A protein surface that combines an exposed strand edge, hydrophobic patches and several basic side chains poses a mixed chemical problem. A partner must replace the water around backbone groups and cover nonpolar atoms while accommodating the charges nearby. The site studied here, on a B3 domain-containing protein from Fagaceae, was of this kind, and the starting design was an 88-residue minibinder.

Target sequence: MFKFTRVEVEHIFQNLDAEKVQKVKGGQDVRMKMVDFDTGTEHELLLRKVRHGDVYGFKLGWLTHFVVRRRLKVGEGIGLFVDQKSSKFYFSILSRAER

Starting binder sequence: MAKEEEILGGGFLAMRVREEPENPEDYIEEIEDDFEDARIFKRRISKQKNPSPEARRENRRRFRVLIEKILRLLVEFLRQVAASSSSQ

Here is the predicted structure of the unmutated complex.
Amino acid sequence: MFKFTRVEVEHIFQNLDAEKVQKVKGGQDVRMKMVDFDTGTEHELLLRKVRHGDVYGFKLGWLTHFVVRRRLKVGEGIGLFVDQKSSKFYFSILSRAER
Amino acid sequence: MAKEEEILGGGFLAMRVREEPENPEDYIEEIEDDFEDARIFKRRISKQKNPSPEARRENRRRFRVLIEKILRLLVEFLRQVAASSSSQ
């Protein structure tokens, strides 16, 4: 899973549909679409409240569709764009840890 | 490290990959999530008809990485539980 910091999740919630925000804050898993901007592919994953504290993240789908598929490593830079109109996320790799 | 969390206007975030749990309860939640991800992936590839040798190799690689992560999380969970018992 990918856990957001408090600042990151506040930014995401400011740019998401209010109905979806209320569902996630209420502990409901919200199915979201994330477009990989680098490969032009669309994937599904869950936006979810993590059990401990007021923490949120990407759950089911993050590992298979992004980490494993794109071979992400800890410390690599990623970009996430939230499009309010479509209620989609857009993903891109900003920097790699190659050496 | 959250030091270079750049938030750009208009819904854009620049972030770092940082997928490590910090406490035992988070390990269990992540193991459950990753296990379900692996089950779905396995079902999807088992339904592929006549995959190319390259696709077969990539499917095996992805499944191995999924399973290896789950096992690593389980080992780390057990290590943390053992350390907590030793300190108390």

All structures and binding effects described here were computed, and none was measured. In the starting model, binder residues L13, M15 and V17 formed a strand that paired with the target backbone from G75 to L80. The binder's second helix ran past target M1, R51 and L60, and its third lay against the target stretch from L63 to R71. Each variant was made from the running best, initially the starting design, and compared with it.

When E19R, E25M, D37S and E58Q were applied, contact with the target was predicted to weaken. Binder E25 had hydrogen bonded to target H52, D37 to the backbone of target G61, and E58 had formed a salt bridge with target R71. None of the replacements kept these bonds, while loop position 19 only grazed target V74 in either form. The loss of polar links from both helices probably explained the decline, although no single swap could be blamed, and the starting design was retained.

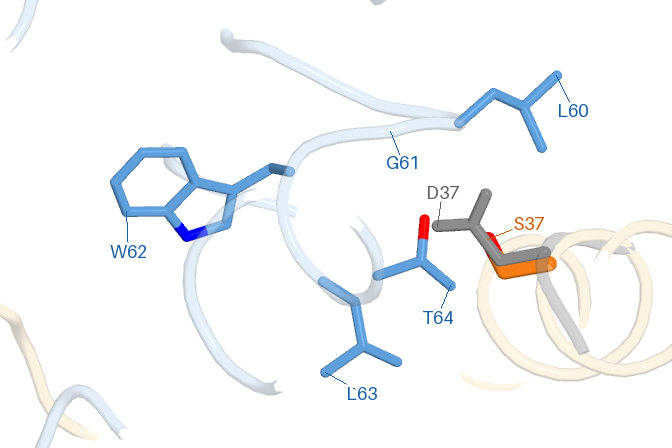
The D37S swap is shown beside target L60 to T64, with the old side chain in gray, the new one in orange and target residues in blue. In every panel, a dashed line is a polar contact in that particular model; the text counts only contacts that most of the models share.

Carrying L13Y, R16N, D33M and L66F, the binder was expected to attach far less firmly. In its strand, L13 had rested against target E8, H11 and I12, and R16 had bonded to the backbone of target G75. In its helices, D33 had met target K59 and L60, and L66 had covered target L63, T64 and V68. The variant could not be placed reliably on the target, so crowding by the two new rings remained a conjecture. The swaps were discarded.

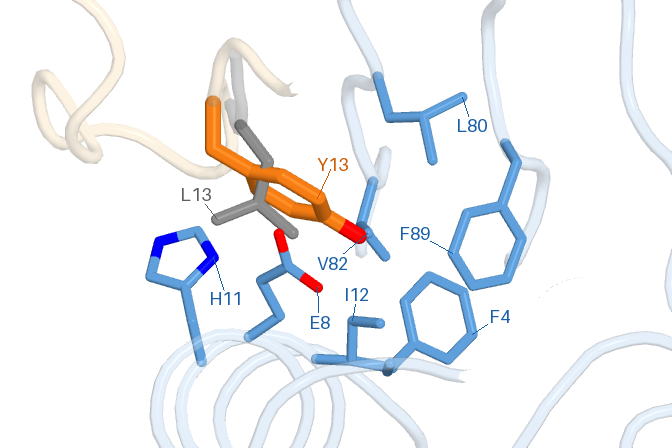
The L13Y swap is shown with target residues including E8, H11, I12 and L80.

As I read the prediction, F12W, V17N, D26E and D37E together were a gain for binding. Binder F12 had lain on target G79 and F81, whereas the larger W12 also reached F37, L80 and Y90 to S92. Binder E37, one methylene longer than aspartate, hydrogen bonded to the target backbone from L60 to T64, where D37 had bonded only to G61. Binder N17 traded some packing for a bond to the backbone of target K73, and E26 preserved the salt bridge to target K3. The wider contacts at positions 12 and 37 were plausible causes, though neither was isolated. This variant became the running best.

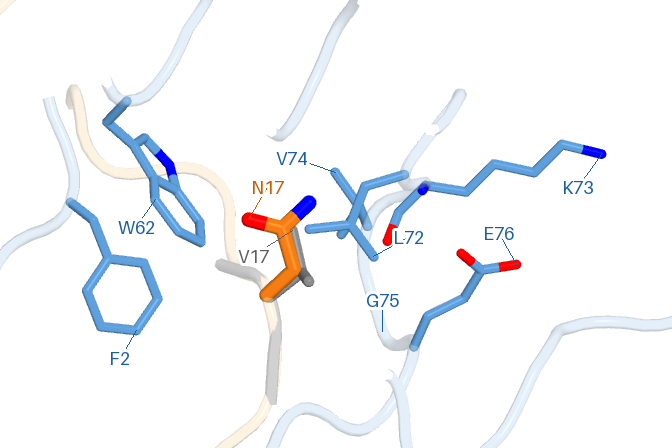
The V17N swap is shown with target F2, W62 and L72 to E76.

G10L likely left complex formation about the same, according to the model. This binder loop position only brushed target F81 as either glycine or leucine, so the added side chain apparently found little to cover. Contacts that appeared elsewhere, including a hydrogen bond from binder R16 to target S95, brought no evident benefit, and the swap was not kept.

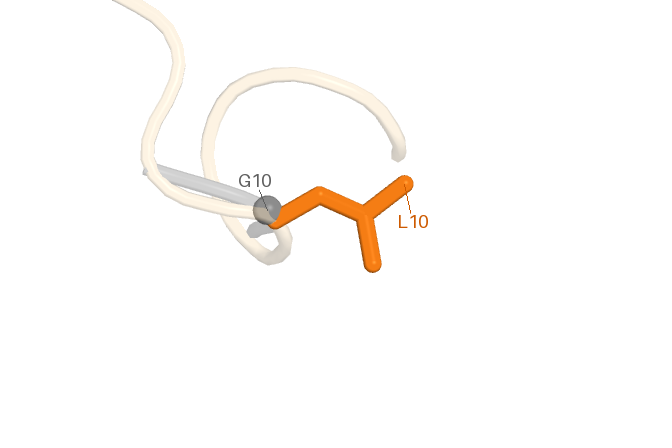
The G10L swap is shown with no target residue near enough to draw.

If M15Y, N17Y, E29I and R44N were introduced, binding was predicted to weaken greatly. Binder M15 had nestled among target F2, E8, I78 and L80, and N17 against target L72 and K73. On the second helix, E29 had touched target M1, while R44 had scarcely reached target H65. No dependable arrangement of the complex emerged. Two tyrosines may have been too bulky for the paired strand, but there were no new contacts from which to judge, and the running best stood.

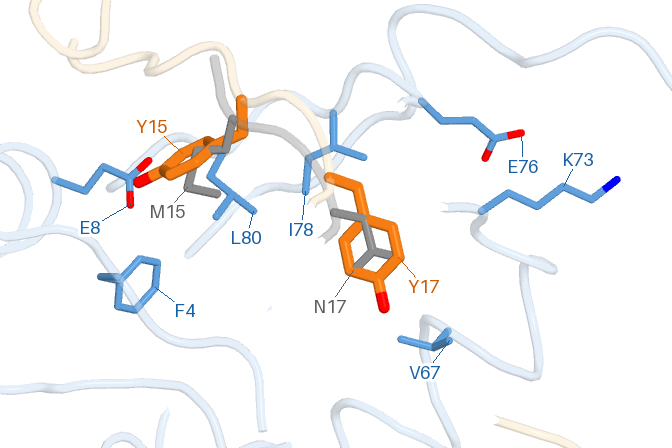
The N17Y and M15Y swaps are shown with target residues including E8, K73, I78 and L80.

With I7M, G11F, M15F and N17S applied, the modelled association weakened. The binder shifted, and its strand appeared to slip by two residues. Binder F11 took over the pairing with target L80, L13 moved to target I78, and F15 paired with target G75 and E76, formerly the partners of N17. Binder S17 was left skimming target V74, M7 lay on target F81 where I7 had met L94, and W12 lost target F37, L80 and Y90. The new rings may have encouraged a less favorable register, and the variant was set aside.

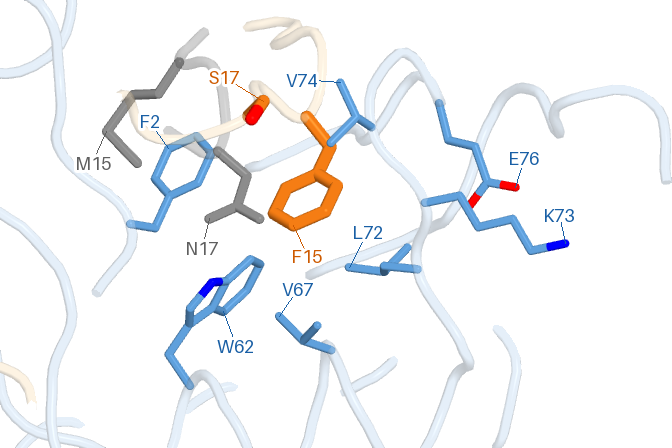
The M15F and N17S swaps are shown near target F2, W62 and L72 to V74, with the old binder laid onto the new pose.

Bearing K3Y, E20Q, E29R and R61K, the binder was predicted to hold the target much less firmly. Binder K3 had bonded to target D38, S92 and I93, whereas Y3 made no lasting contact. Binder Q20 lacked the hydrogen bonds of E20 to the backbone of target F2 and K3. Binder R29 left target M1 and brought a positive charge near target R51, while K61 lost the bond to the backbone of target V68 yet stayed close to target R71. Lost bonds and added repulsion probably acted together, and none of the swaps was retained.

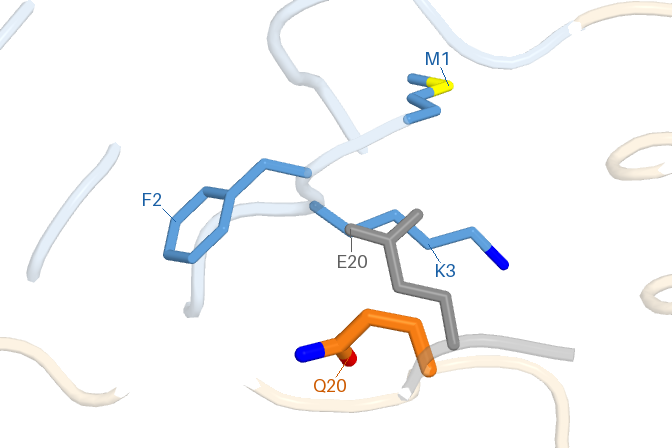
The E20Q swap is shown with target M1, F2 and K3.

In my reading of the computation, S86A was of no real consequence for binding. Neither serine nor alanine at this far end of the binder's third helix engaged the target consistently, and the running best was unchanged.

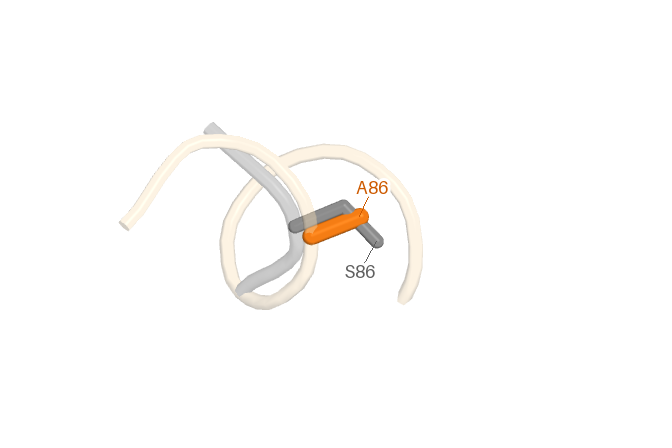
The S86A swap is shown with no target residue within drawing distance.

R16E was predicted to leave complex formation essentially unaffected. Binder R16 had hydrogen bonded to the backbone of target G75, whereas E16 simply rested against that residue, and binder R18 lost its contact with target F2. Tolerance of a charge reversal suggested that this strand side chain contributed little on balance. Arginine stayed.

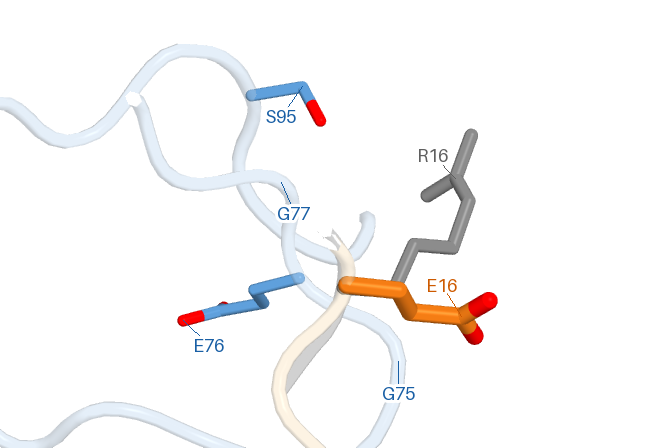
The R16E swap is shown with target G75, E76, G77 and S95.

If E30F was introduced, binding was expected to improve. On the binder's second helix, E30 had hydrogen bonded to the backbone of target M1, and F30 instead lay against that residue. Aromatic rings pack well with methionine, which may have accounted for the gain. Neighboring changes may also have helped, since binder E22 and E32 gained salt bridges to target K3 and R51, respectively, and binder E29 bonded to the backbone of target R51. The swap entered the running best.

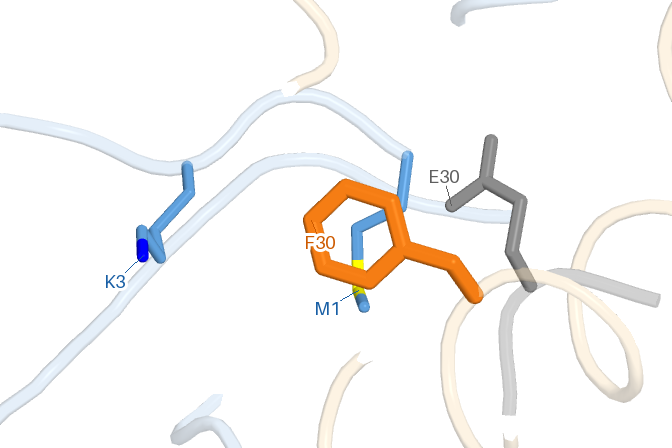
The E30F swap is shown with target M1 and K3.

When R62M was applied, the computed interaction strengthened. Both residues at this position in the binder's third helix lay against target V68 and R69, and binder L66 lost its contact with target T64, so the contacts alone did not explain the result. One reasonable inference was that methionine preserved the packing while removing a positive charge beside target R69. M62 was carried forward.

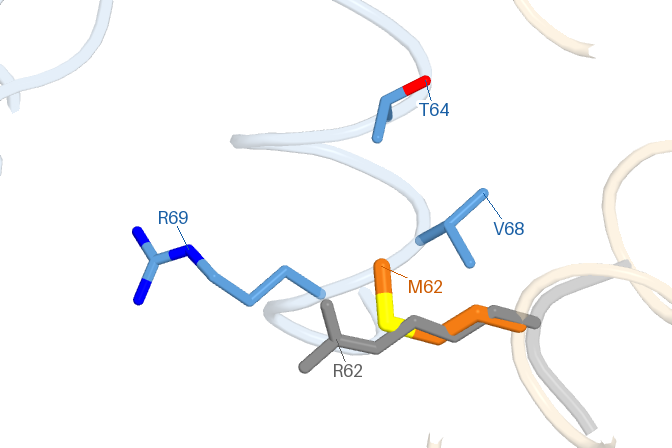
The R62M swap is shown with target T64, V68 and R69.

Carrying E4P, L8F, E26K and E32L, the binder was predicted to attach far more loosely. Binder K26 placed a like charge beside target K3, where E26 had formed a salt bridge, and L32 gave up the bridge to target R51. Target K3 also lost binder E22 as a salt-bridge partner, although it gained E20. In the first helix, F8 newly reached target F37, while position 4 remained out of contact, though proline could have disturbed the helix. Poorer charge pairing was a likely contributor, and the variant was dropped.

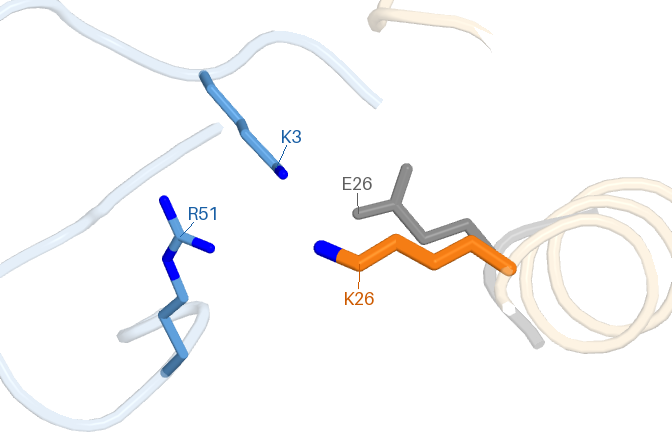
The E26K swap is shown with target K3 and R51, with the old binder laid onto the new pose.

I took the prediction for N23T to be neutral for binding. This binder loop position had no persistent contact with the target before or after the exchange of one small polar residue for another, and asparagine was kept.

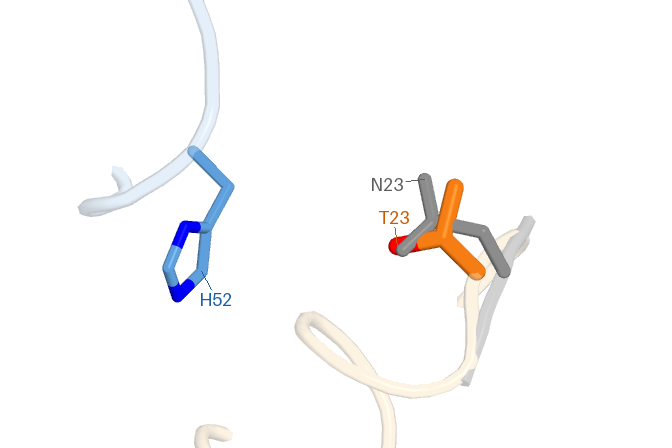
The N23T swap is shown with target H52.

K69H likely made little difference to modelled complex formation. Lysine and histidine on the binder's third helix both leaned on target L63, which suggested that this contact did not require the lysine's charge. The swap was not adopted.

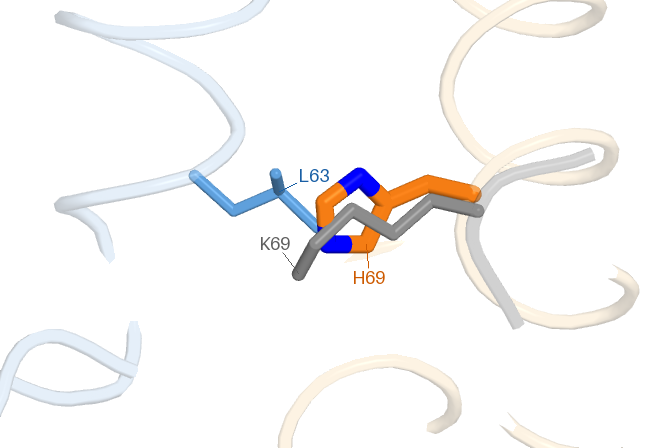
The K69H swap is shown with target L63.

If N17V was introduced, restoring the original residue, binding was predicted to stay about the same. Binder V17 gave up the side-chain bond to the backbone of target K73 but regained packing against target V74, E76 and I78, and the backbone pairing persisted. The two chemistries seemed to balance, hinting that the earlier gain involving V17N had come from its companion swaps. N17 remained in the running best.

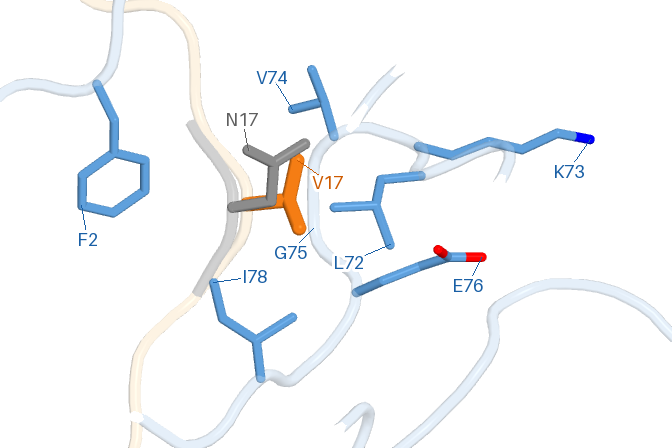
The N17V swap is shown with target F2, L72 to E76 and I78.

When M15S was applied, binding was expected to persist largely unchanged. Binder S15 lost the methionine's packing against target F2 and L80, but hydrogen bonded to target E8 and kept its backbone pairing with target I78. Binder E5 also gained contacts with target T5 and V7. Either these additions offset the lost packing or the backbone mattered more than the side chain here. Methionine was retained.

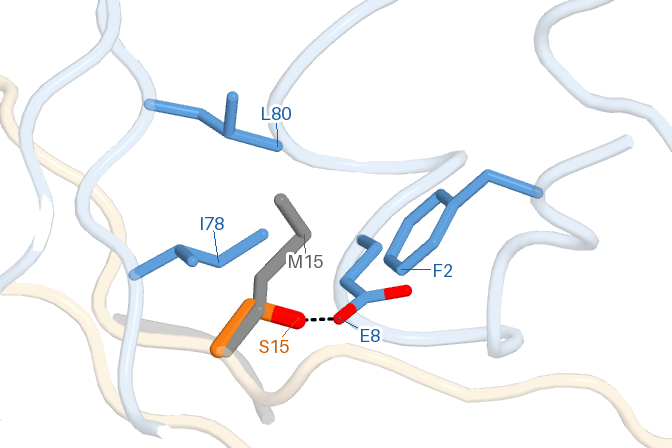
The M15S swap is shown with target F2, E8, I78 and L80.

Carrying R61E, the binder was predicted to attach far less firmly. Binder R61, on the third helix, had hydrogen bonded to the backbone of target V68 and lain against target R71 despite their like charges. Glutamate might have seemed the natural partner for that arginine, yet E61 hardly reached it and could not donate a hydrogen bond to a backbone carbonyl. The bond and packing of R61 apparently outweighed the repulsion, and the swap was rejected.

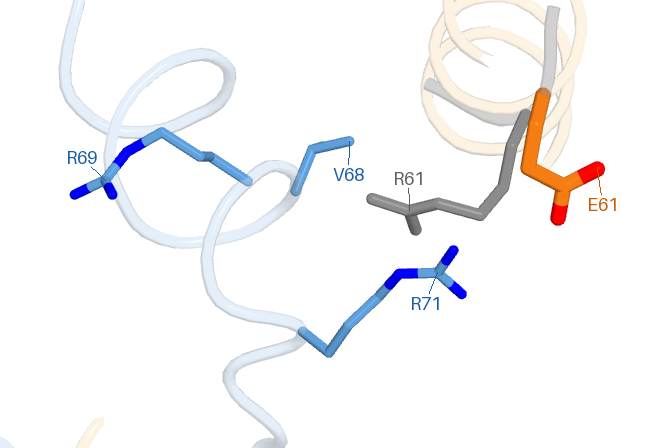
The R61E swap is shown with target V68, R69 and R71.

The best design overall was therefore the one produced by R62M, which also carried F12W, V17N, D26E, E30F and D37E. It was predicted to bind far better than the starting design, and its interface was modelled with confidence.

Final binder sequence: MAKEEEILGGGWLAMRNREEPENPEEYIEFIEDDFEEARIFKRRISKQKNPSPEARRENRRMFRVLIEKILRLLVEFLRQVAASSSSQ

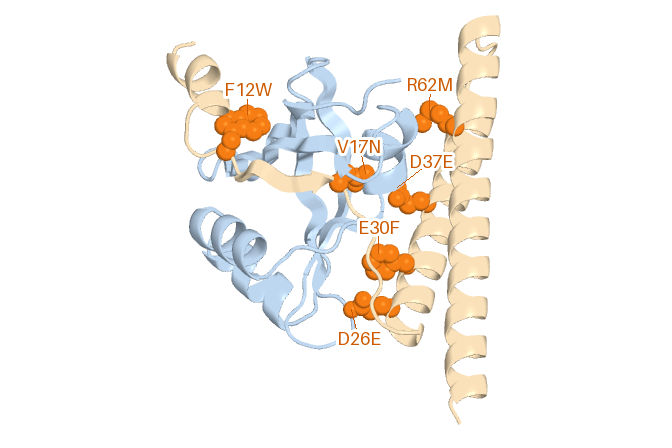
The whole final complex is shown with the target in pale blue, the binder in pale orange and the side chains that differ from the start as orange spheres.

Taken together, the predictions favored a binder strand held in register, with positions 13, 15 and 17 paired to the target backbone between G75 and L80. Leucine was retained at 13, methionine or serine served at 15, and valine or asparagine served at 17. Every variant with an aromatic residue at these positions fared worse, although each also carried other swaps. Tryptophan at binder position 12, over the patch around target F81, and glutamate at 37, against the backbone around target G61, were favored as part of a group.

The clearest single preferences in the binder were phenylalanine at 30 against target M1, methionine at 62 against target V68 and R69, and arginine at 61 bonding to the backbone of target V68. The models also favored keeping acidic residues at binder positions 22, 26, 29, 32 and 58, facing target K3, R48, R51 and R71, though this rested on contacts and grouped swaps. They argued against placing positive charge near target K3 or R51, and against giving up the backbone bond at binder position 61 merely to obtain opposite charges.